# Substitutions in a minibinder against a TfoX/Sxy family protein

The target is a TfoX/Sxy family protein from Chloroflexota.

Target sequence: MAWEKPSQELIDALEAVTPPPPVERRKMFGMPACFVNGYMFAGVFGHTIMLRLPEAEREKLLRNGGEPFAPMGRTMREYVCPPPSLVADRAKLRPWIKKAQAYAESLPPKQPKPRKGVAASRKPPRP

Starting binder sequence: MSEKEFKEYKRFIEDGMKSFNEGYLSRSDMKDLLGILAFMYARGNSKIKYMAALLYRKIKKELQ

Backbone model:
């Protein structure tokens, strides 16, 4: 799937199923995404939503009309895209969002860290 | 490559670099992103090749 700007309807759909804190909304690949425990577990890419899920749950979605998440033509292994019918039905999507959240919470905690050139204790100079 | 493809590839690499610099990519995500960048390198024009190679090298260094 190619990089394309997501519709406002899709962005709103993710917002509507975004769980409460400690879940955070951040940008990933320039698109809205849900994070917990330092991991993205749900997000928008192009015209669909992707979920980070354990293999067994990914296989369930794939058997039921889901697709691999393959941005720019190559699969990201821990993710799957639900079928369009699931993406369009918030009540059916929410249980899968919760499964993805639970999976991310089960992983070893990860803290985002700035890249080299930004020391952990360094502050921007004041104007 | 088409103008549309160029814009899509460029945007993906730029946004990927931002996500990498912010520290939000897991090691698994970074490993998969290497494959995506290699694919884009092979098919990209000279500018895309340069951009893809830069992010690729940064990720490889991080995964060492």
């Amino acid at each position: 799937m190619a990089w394309e700007k997501p519709s406002q309807e899709l962005i709103d759909a993710l917002e509507a199923v975004t769980p409460p804190p400690p879940v955070e909304r951040r940008k990933m690949f320039g698109m809205p995404a849900c994070f917990v425990n330092g991991y993205m577990f749900a997000g928008v890419f192009g015209h669909t939503i992707m979920l980070r899920l354990p293999e067994a749950e990914r296989e369930k979605l794939l058997r039921n009309g889901g697709e691999p998440f393959a941005p720019m033509g190559r699969t990201m292994r821990e993710y799957v895209c639900p079928p369009p019918s699931l993406v369009a039905d918030r009540a059916k999507l929410r249980p899968w969002i919760k499964k993805a959240q639970a999976y991310a919470e089960s992983l070893p905690p990860k803290q985002p860290k700035p890249r080299k050139g930004v020391a952990a204790s360094r502050k921007p100079p004041r104007p | 490559m088409s103008e549309k493809e160029f814009k899509e590839y460029k945007r993906f690499i730029e946004d990927g670099m931002k996500s990498f610099n912010e520290g939000y990519l897991s090691r698994s995500d970074m490993k998969d992103l290497l494959g995506i960048l290699a694919f884009m390198y092979a098919r990209g024009n000279s500018k895309i090749k340069y951009m893809a190679a830069l992010l690729y090298r940064k990720i490889k260094k991080e995964l060492q």

Every complex described here is a computed model, and every binding outcome is a prediction rather than a measurement.

## Helix 2 and the preceding loop

The first mutant combines p.Ile36Pro in binder helix 2 with p.Glu62Asp in helix 3. Ile36 rests against target Met72, Arg74 and Met76, while Glu62 grazes target Lys113. The predicted effect on binding is strongly unfavorable. No reliable pose emerges, plausibly because proline lacks a backbone amide hydrogen and disrupts the helix.

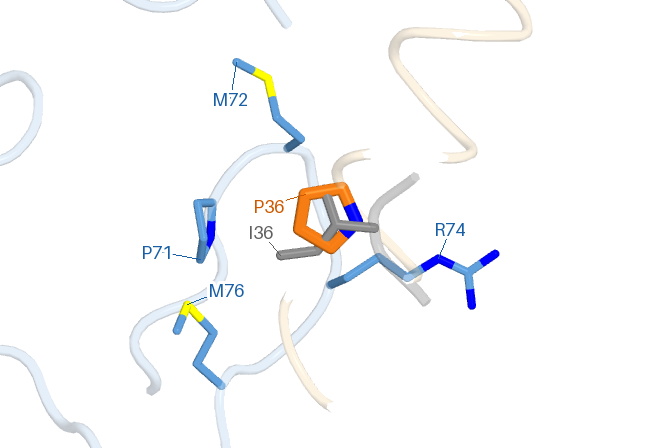
The p.Ile36Pro site near target Pro71, Met72, Arg74 and Met76, with the old side chain gray, the new one orange and target residues blue. Each close-up shows one of several predicted models, with close polar atoms joined by dashes; the text follows the consensus of the predictions, so the two can differ.

The next mutant pairs p.Ile36Tyr with p.Phe39Glu, whose original ring lies against target Arg74. This binder is probably much weaker than the parent sequence. Tyr36 hydrogen-bonds to the backbone of target Met72 and Arg74, but Glu39 hardly reaches Arg74, and binder Phe12 loses target Phe45 and Pro71. Lost nonpolar packing may outweigh the new bonds.

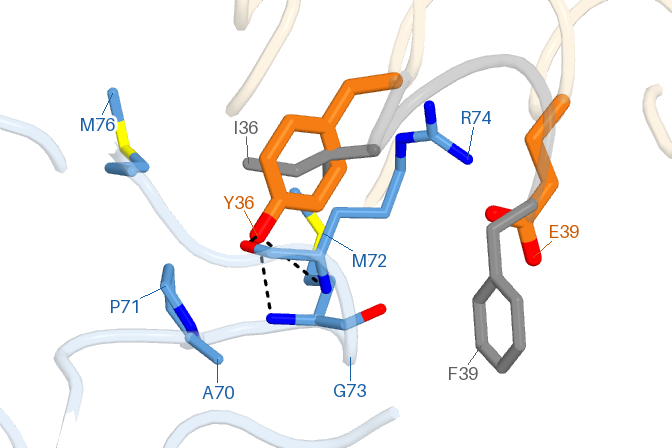
Substitutions p.Ile36Tyr and p.Phe39Glu near target Met72, Arg74 and Met76.

Substitutions p.Tyr24Trp and p.Asp29Glu alter the loop and helix 2. Tyr24 hydrogen-bonds to target Arg26 and contacts Met28, Phe35 and Pro112; Asp29 engages target Arg52, Met76 and Tyr79. All told, the variant is predicted to bind more weakly. Glu29 preserves the aspartate's interactions, whereas Trp24 gives up the hydrogen bond and Met28, suggesting that the larger ring fits poorly.

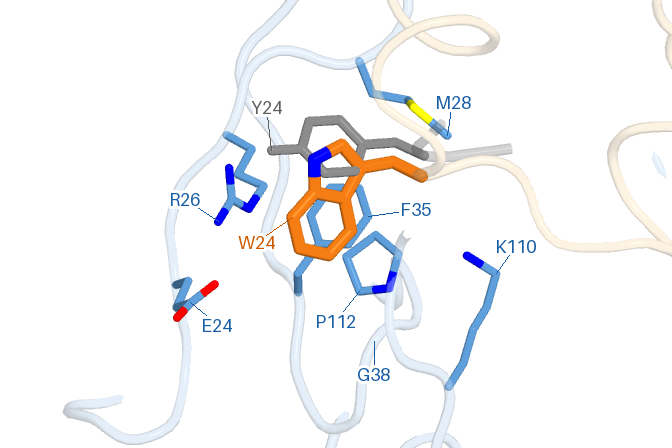
Substitution p.Tyr24Trp near target Arg26, Met28, Phe35 and Gly38.

In the loop, p.Ser26Asp replaces a serine lying against target Tyr39, and p.Glu62Asp accompanies it. The pair boosts predicted affinity and becomes the parent sequence. Asp26 keeps Tyr39, touches target Lys110 and takes over the Arg52 salt bridge from binder Asp29, while Asp62 pairs with target Arg115. Either acid could help on this basic surface.

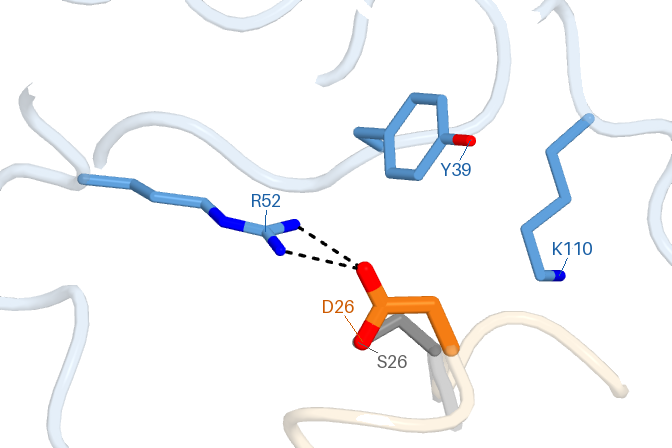
Substitution p.Ser26Asp near target Tyr39, Arg52 and Lys110.

## Helix 1 and neighboring contacts

Substitutions p.Phe20Tyr and p.Phe39Lys replace a helix 1 ring touching target Arg115 and a helix 2 ring covering target Met72, Gly73 and Arg74. For modeled binding, the combination is very harmful. Tyr20 holds no stable contact, and Lys39 only skims Met72 and Gly73. As with glutamate, a charged side chain seems a poor replacement for the ring at 39.

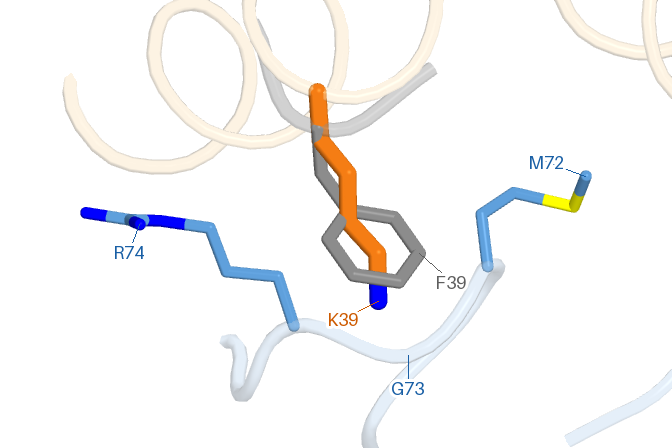
Substitution p.Phe39Lys near target Met72, Gly73 and Arg74.

Another mutant carries p.Glu22Val, p.Asp26Ile, p.Asp32Tyr and p.Gly35Glu. Asp26 and Asp32 form salt bridges with target Arg52 and Arg77, respectively, while Glu22 and Gly35 make only glancing contacts. The computed verdict is strongly unfavorable. The binder adopts a different pose in which none of the new residues engages steadily, perhaps because both salt bridges are gone.

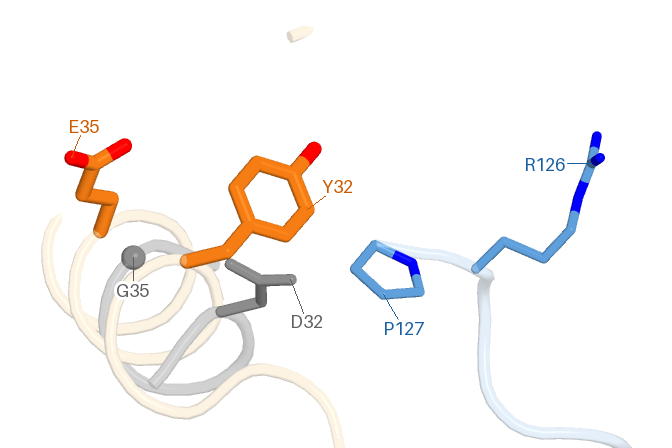
Substitutions p.Asp32Tyr and p.Gly35Glu near target Arg126 and Pro127, with the old binder superposed on the new pose.

Substitutions p.Glu8Leu, p.Lys18Asn, p.Glu22Met and p.Gly23Tyr span helix 1 and the loop. Glu8 leans on target Trp3, Lys18 has no stable partner, Glu22 is peripheral, and the Gly23 backbone hydrogen-bonds to target Lys110. This mutant is expected to be a far weaker binder than the parent sequence. The pose changes: Leu8 leaves Trp3, and Tyr23 lies against target Asn37, Gly38, Lys110 and Pro112. The loop may need glycine's conformational freedom, although that substitution is not isolated.

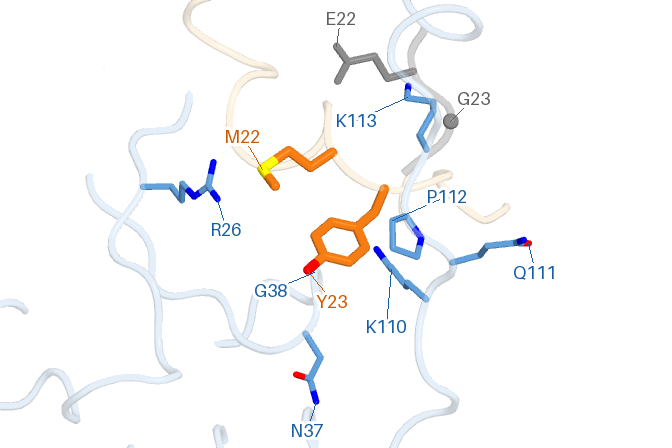
Substitutions p.Gly23Tyr and p.Glu22Met near target Gly38, Lys110, Pro112 and Lys113, with the old binder superposed on the new pose.

Two side chains shrink in p.Asn21Ser and p.Leu25Ala. Asn21 makes a backbone hydrogen bond with target Arg115 and touches Val118; Leu25 sits against target Met28 and Phe29. Overall, the variant binds much more weakly in the model. Ser21 disengages, Ala25 merely brushes target Lys110, and binder Gly23 loses its hydrogen bond. Alanine is probably too short to cover the hydrophobic patch.

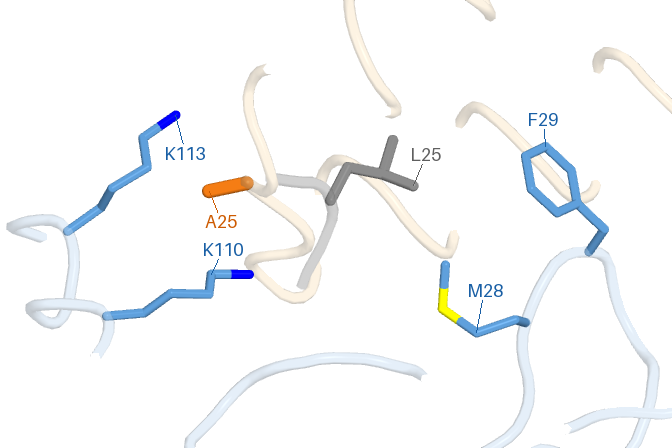
Substitution p.Leu25Ala near target Met28, Phe29 and Lys110.

The set p.Glu8Tyr, p.Phe20Glu, p.Met30Leu and p.Ile36Met changes helices 1 and 2. Glu8 contacts target Trp3, Phe20 and marginally Met30 contact target Arg115, and Ile36 contacts the target's Met72 loop. The set severely compromises predicted affinity. Without a dependable pose, contacts cannot identify the cause.

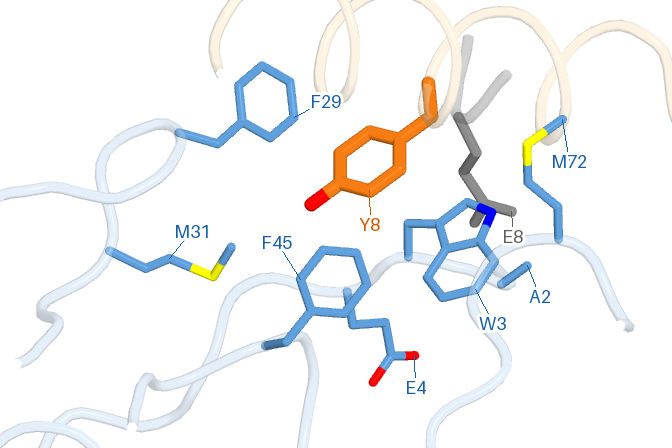
Substitution p.Glu8Tyr near target Trp3, Glu4 and Phe29.

Substitutions p.Gly16Ser and p.Lys31Arg affect residues that only graze target Phe29 and Arg77, respectively. For predicted binding, they are beneficial, and both enter the parent sequence. Ser16 now packs against Phe29 as binder Leu33 loses that contact, while Arg31 remains marginal. Serine may fill a small gap and steady helix 1, though its contribution is not tested separately.

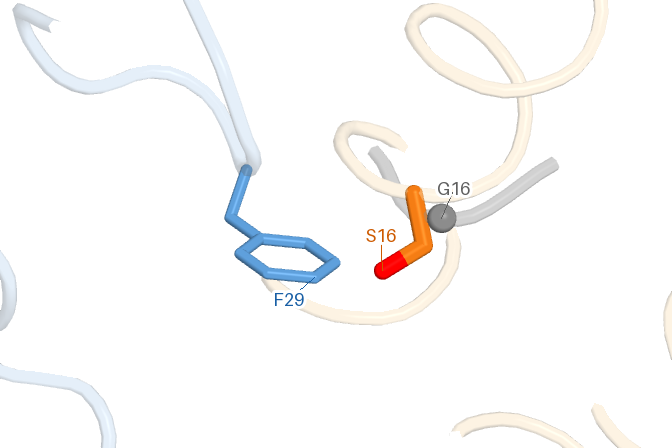
Substitution p.Gly16Ser beside target Phe29.

## The loop and its flanking helices

The next mutant contains p.Glu22Asp, p.Asp29Ser, p.Arg31Met and p.Asp62Phe. Asp29 contacts target Met76 and hydrogen-bonds to Tyr79; Glu22 and Arg31 skim target Lys27 and Arg77, and Asp62 has no stable partner in this parent. The prediction is strongly unfavorable. Ser29 keeps the hydrogen bond but loses the packing, Asp22 and Met31 disengage, and Phe62 meets target Lys113. Removing acids from a binder facing so many basic residues may contribute.

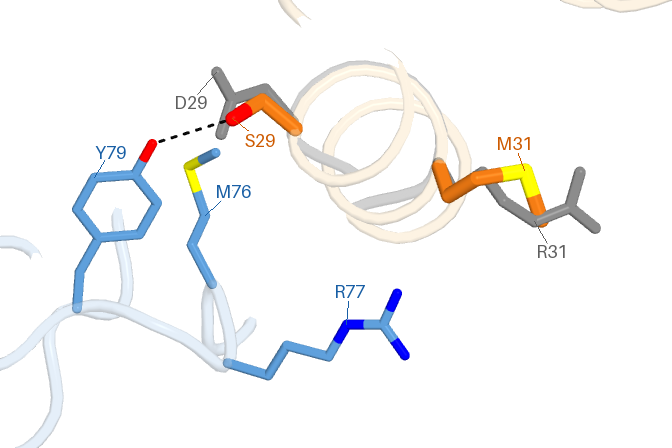
Substitutions p.Asp29Ser and p.Arg31Met near target Met76, Arg77 and Tyr79.

Substitutions p.Phe12Ile, p.Asp15Lys, p.Tyr24Lys and p.Gly35Lys are made together. Phe12 nestles among target Phe29, Phe45, Pro71 and Met72, and Asp15 touches target Phe29 and Gly30. Tyr24 contacts target Arg26, Met28 and Phe35, while Gly35 grazes target Arg74. The resulting binder is probably far weaker than the parent sequence. No convincing pose forms; lost aromatic packing and repulsion of the added lysines are both plausible causes.

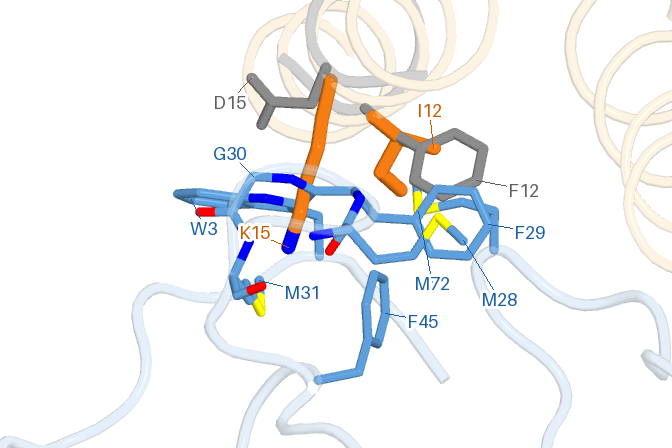
Substitutions p.Phe12Ile and p.Asp15Lys near target Phe29, Gly30, Phe45 and Met72, with the variant superposed on the earlier pose.

Another combination is p.Arg11Lys, p.Tyr24Leu, p.Leu25Phe and p.Asp29Glu. Arg11 lies on target Trp3, Tyr24 and Leu25 share the target patch around Met28, and Asp29 contacts target Met76 and Tyr79. Taken together, the variant is predicted to bind more strongly, and it becomes the parent sequence. Lys11 and Phe25 keep their predecessors' partners. Leu24 retains target Met28 and Phe35 and adds a backbone hydrogen bond to Lys110, while the longer Glu29 restores the Arg52 salt bridge alongside binder Asp26. Better hydrophobic fit and charge pairing may both contribute, but Glu29 also appears in an earlier, weaker-ranked mutant, so it guarantees no gain.

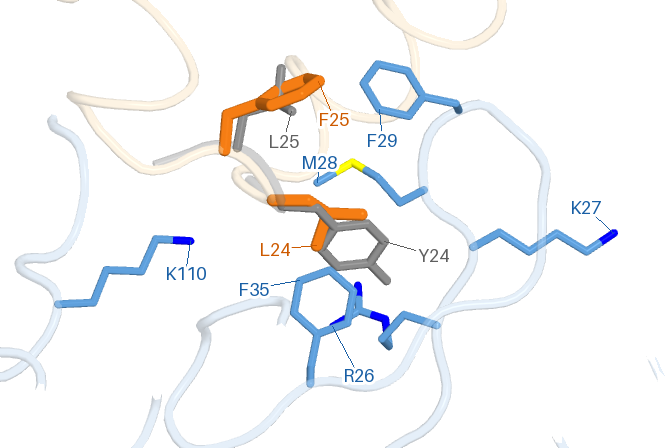
Substitutions p.Tyr24Leu and p.Leu25Phe near target Met28, Phe29, Phe35 and Lys110.

Substitutions p.Lys11Tyr, p.Gly23Trp, p.Phe25Tyr and p.Asp32Asn follow. Lys11 touches target Trp3, Gly23 bonds to target Lys110, Phe25 covers target Met28 and Phe29, and Asp32 pairs with target Arg77. Together they sharply reduce computed affinity. No trustworthy pose results, consistent with earlier mutants that place a ring at 23 or remove the charge at 32.

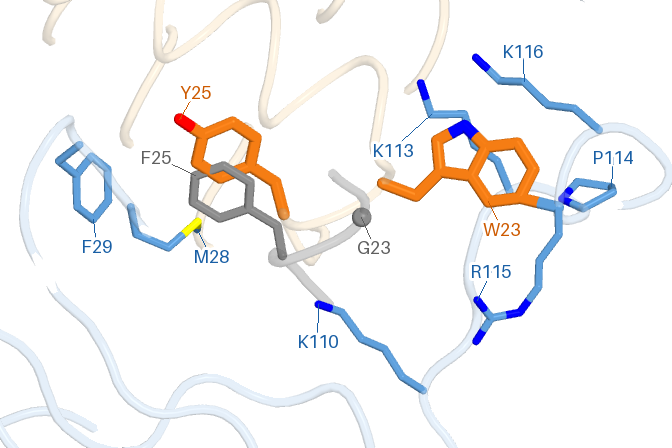
Substitutions p.Gly23Trp and p.Phe25Tyr near target Met28, Phe29 and Lys110.

## Contacts around the target's Met72 loop

Helix 2 receives p.Asp32Val and p.Phe39Trp. Asp32 touches target Met76 and engages both the backbone and the charge of Arg77; Phe39 spans target Met72 to Arg74. For binding, the pair is predicted to be very harmful. The pose shifts, bringing Val32 against target Phe29, Pro71 and Met76, and Trp39 against target Trp3 and Met72. Binder Glu8 and Lys11 lose Trp3. Valine cannot replace the polar bonds to Arg77, which likely help position the helix.

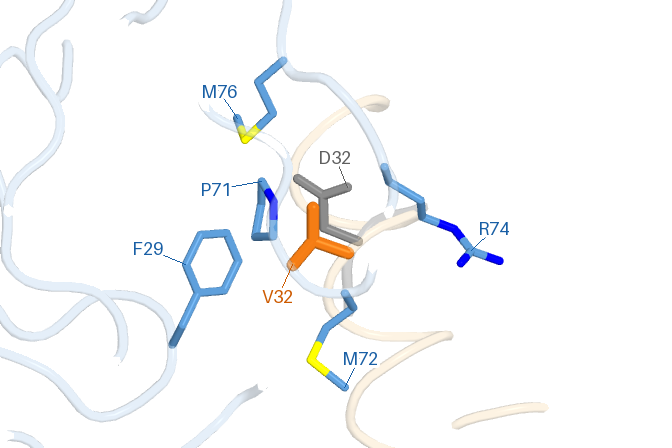
Substitution p.Asp32Val near target Phe29, Pro71 and Met76, with the old binder superposed on the new pose.

In p.Arg31Asp with p.Ile36Thr, the original arginine grazes target Arg77, and the isoleucine packs against target Pro71, Met72, Arg74 and Met76. The predicted effect is about neutral, and the parent sequence is retained. Asp31 gains a salt bridge with Arg77, but Thr36 makes only light contact and binder Phe39 loses Met72 and Gly73. The gain and losses may cancel.

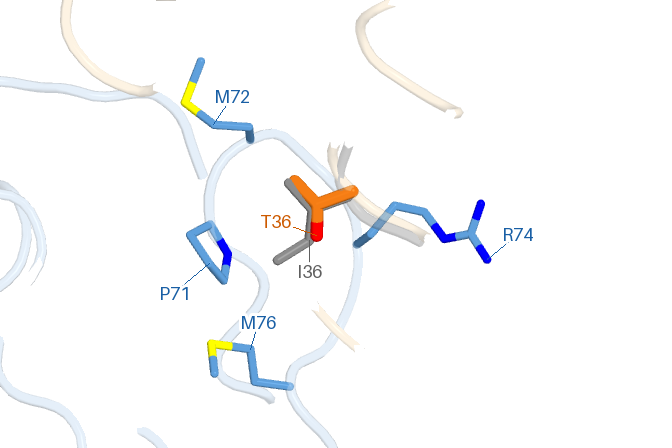
Substitution p.Ile36Thr near target Pro71, Met72, Arg74 and Met76.

Substitutions p.Met40Tyr and p.Asp62Lys replace residues that, in this parent, touch target Met72 and Lys113, respectively. Carrying both, the binder is probably much weaker than the parent sequence. Tyr40 keeps Met72, but binder Phe12 and Ile36 lose it, and Lys62 disengages. The rigid ring may crowd Met72, and the lysine may be repelled by the target's basic tail.

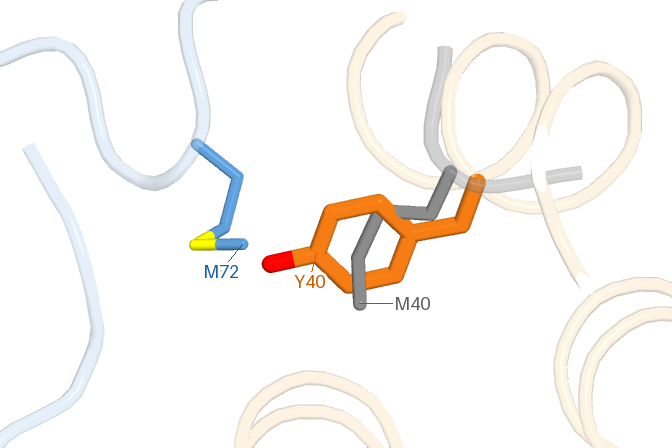
Substitution p.Met40Tyr beside target Met72.

Substitution p.Leu24Arg, at a residue contacting target Met28, Phe35 and Lys110, is paired with p.Met40Ile beside target Met72. On balance, the variant is expected to bind more weakly. Ile40 retains Met72, while Arg24 loses the backbone bond to Lys110 and approaches target Arg26, suggesting repulsion between like charges.

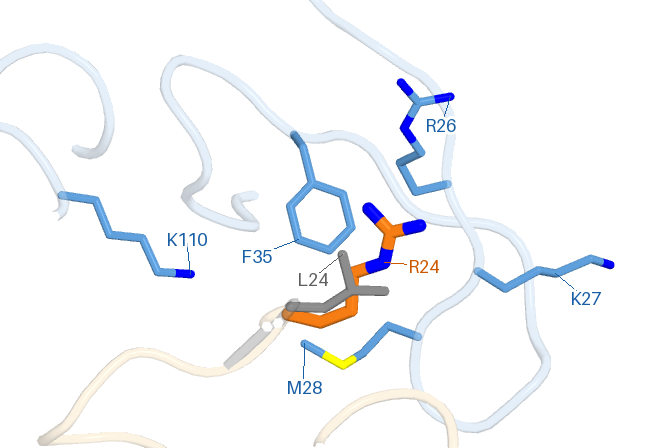
Substitution p.Leu24Arg near target Arg26, Met28, Phe35 and Lys110.

## The complete interface

The best design carries p.Arg11Lys, p.Gly16Ser, p.Tyr24Leu, p.Leu25Phe, p.Ser26Asp, p.Asp29Glu, p.Lys31Arg and p.Glu62Asp. Its interface is modeled with confidence, and its predicted binding is far better than that of the starting binder.

Final binder sequence: MSEKEFKEYKKFIEDSMKSFNEGLFDRSEMRDLLGILAFMYARGNSKIKYMAALLYRKIKKDLQ

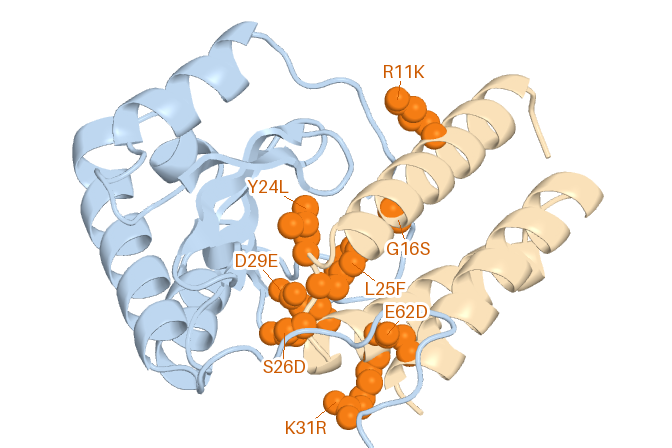
The final complex, with the target pale blue, the binder pale orange and side chains that differ from the start as orange spheres.

The predictions favor hydrophobic packing bordered by acids, although grouped substitutions leave individual contributions uncertain. Binder Phe12, Leu24 and Phe25 cover the target's nonpolar surface around Met28, Phe29, Phe35 and Phe45, with the small Ser16 beside Phe29. Binder Ile36, Phe39 and Met40 supply nonpolar side chains to the target's Met72 loop. Acids are favored at binder positions 26 and 29, facing target Arg52, and at 32, facing target Arg77. Glycine is favored at 23, where the binder backbone bonds to target Lys110.

The models argue against proline within helix 2, large rings at binder position 23, alanine at 25, loss of the acid at 32 and charged residues at 39. They also disfavor positive charge at binder position 24, next to target Arg26.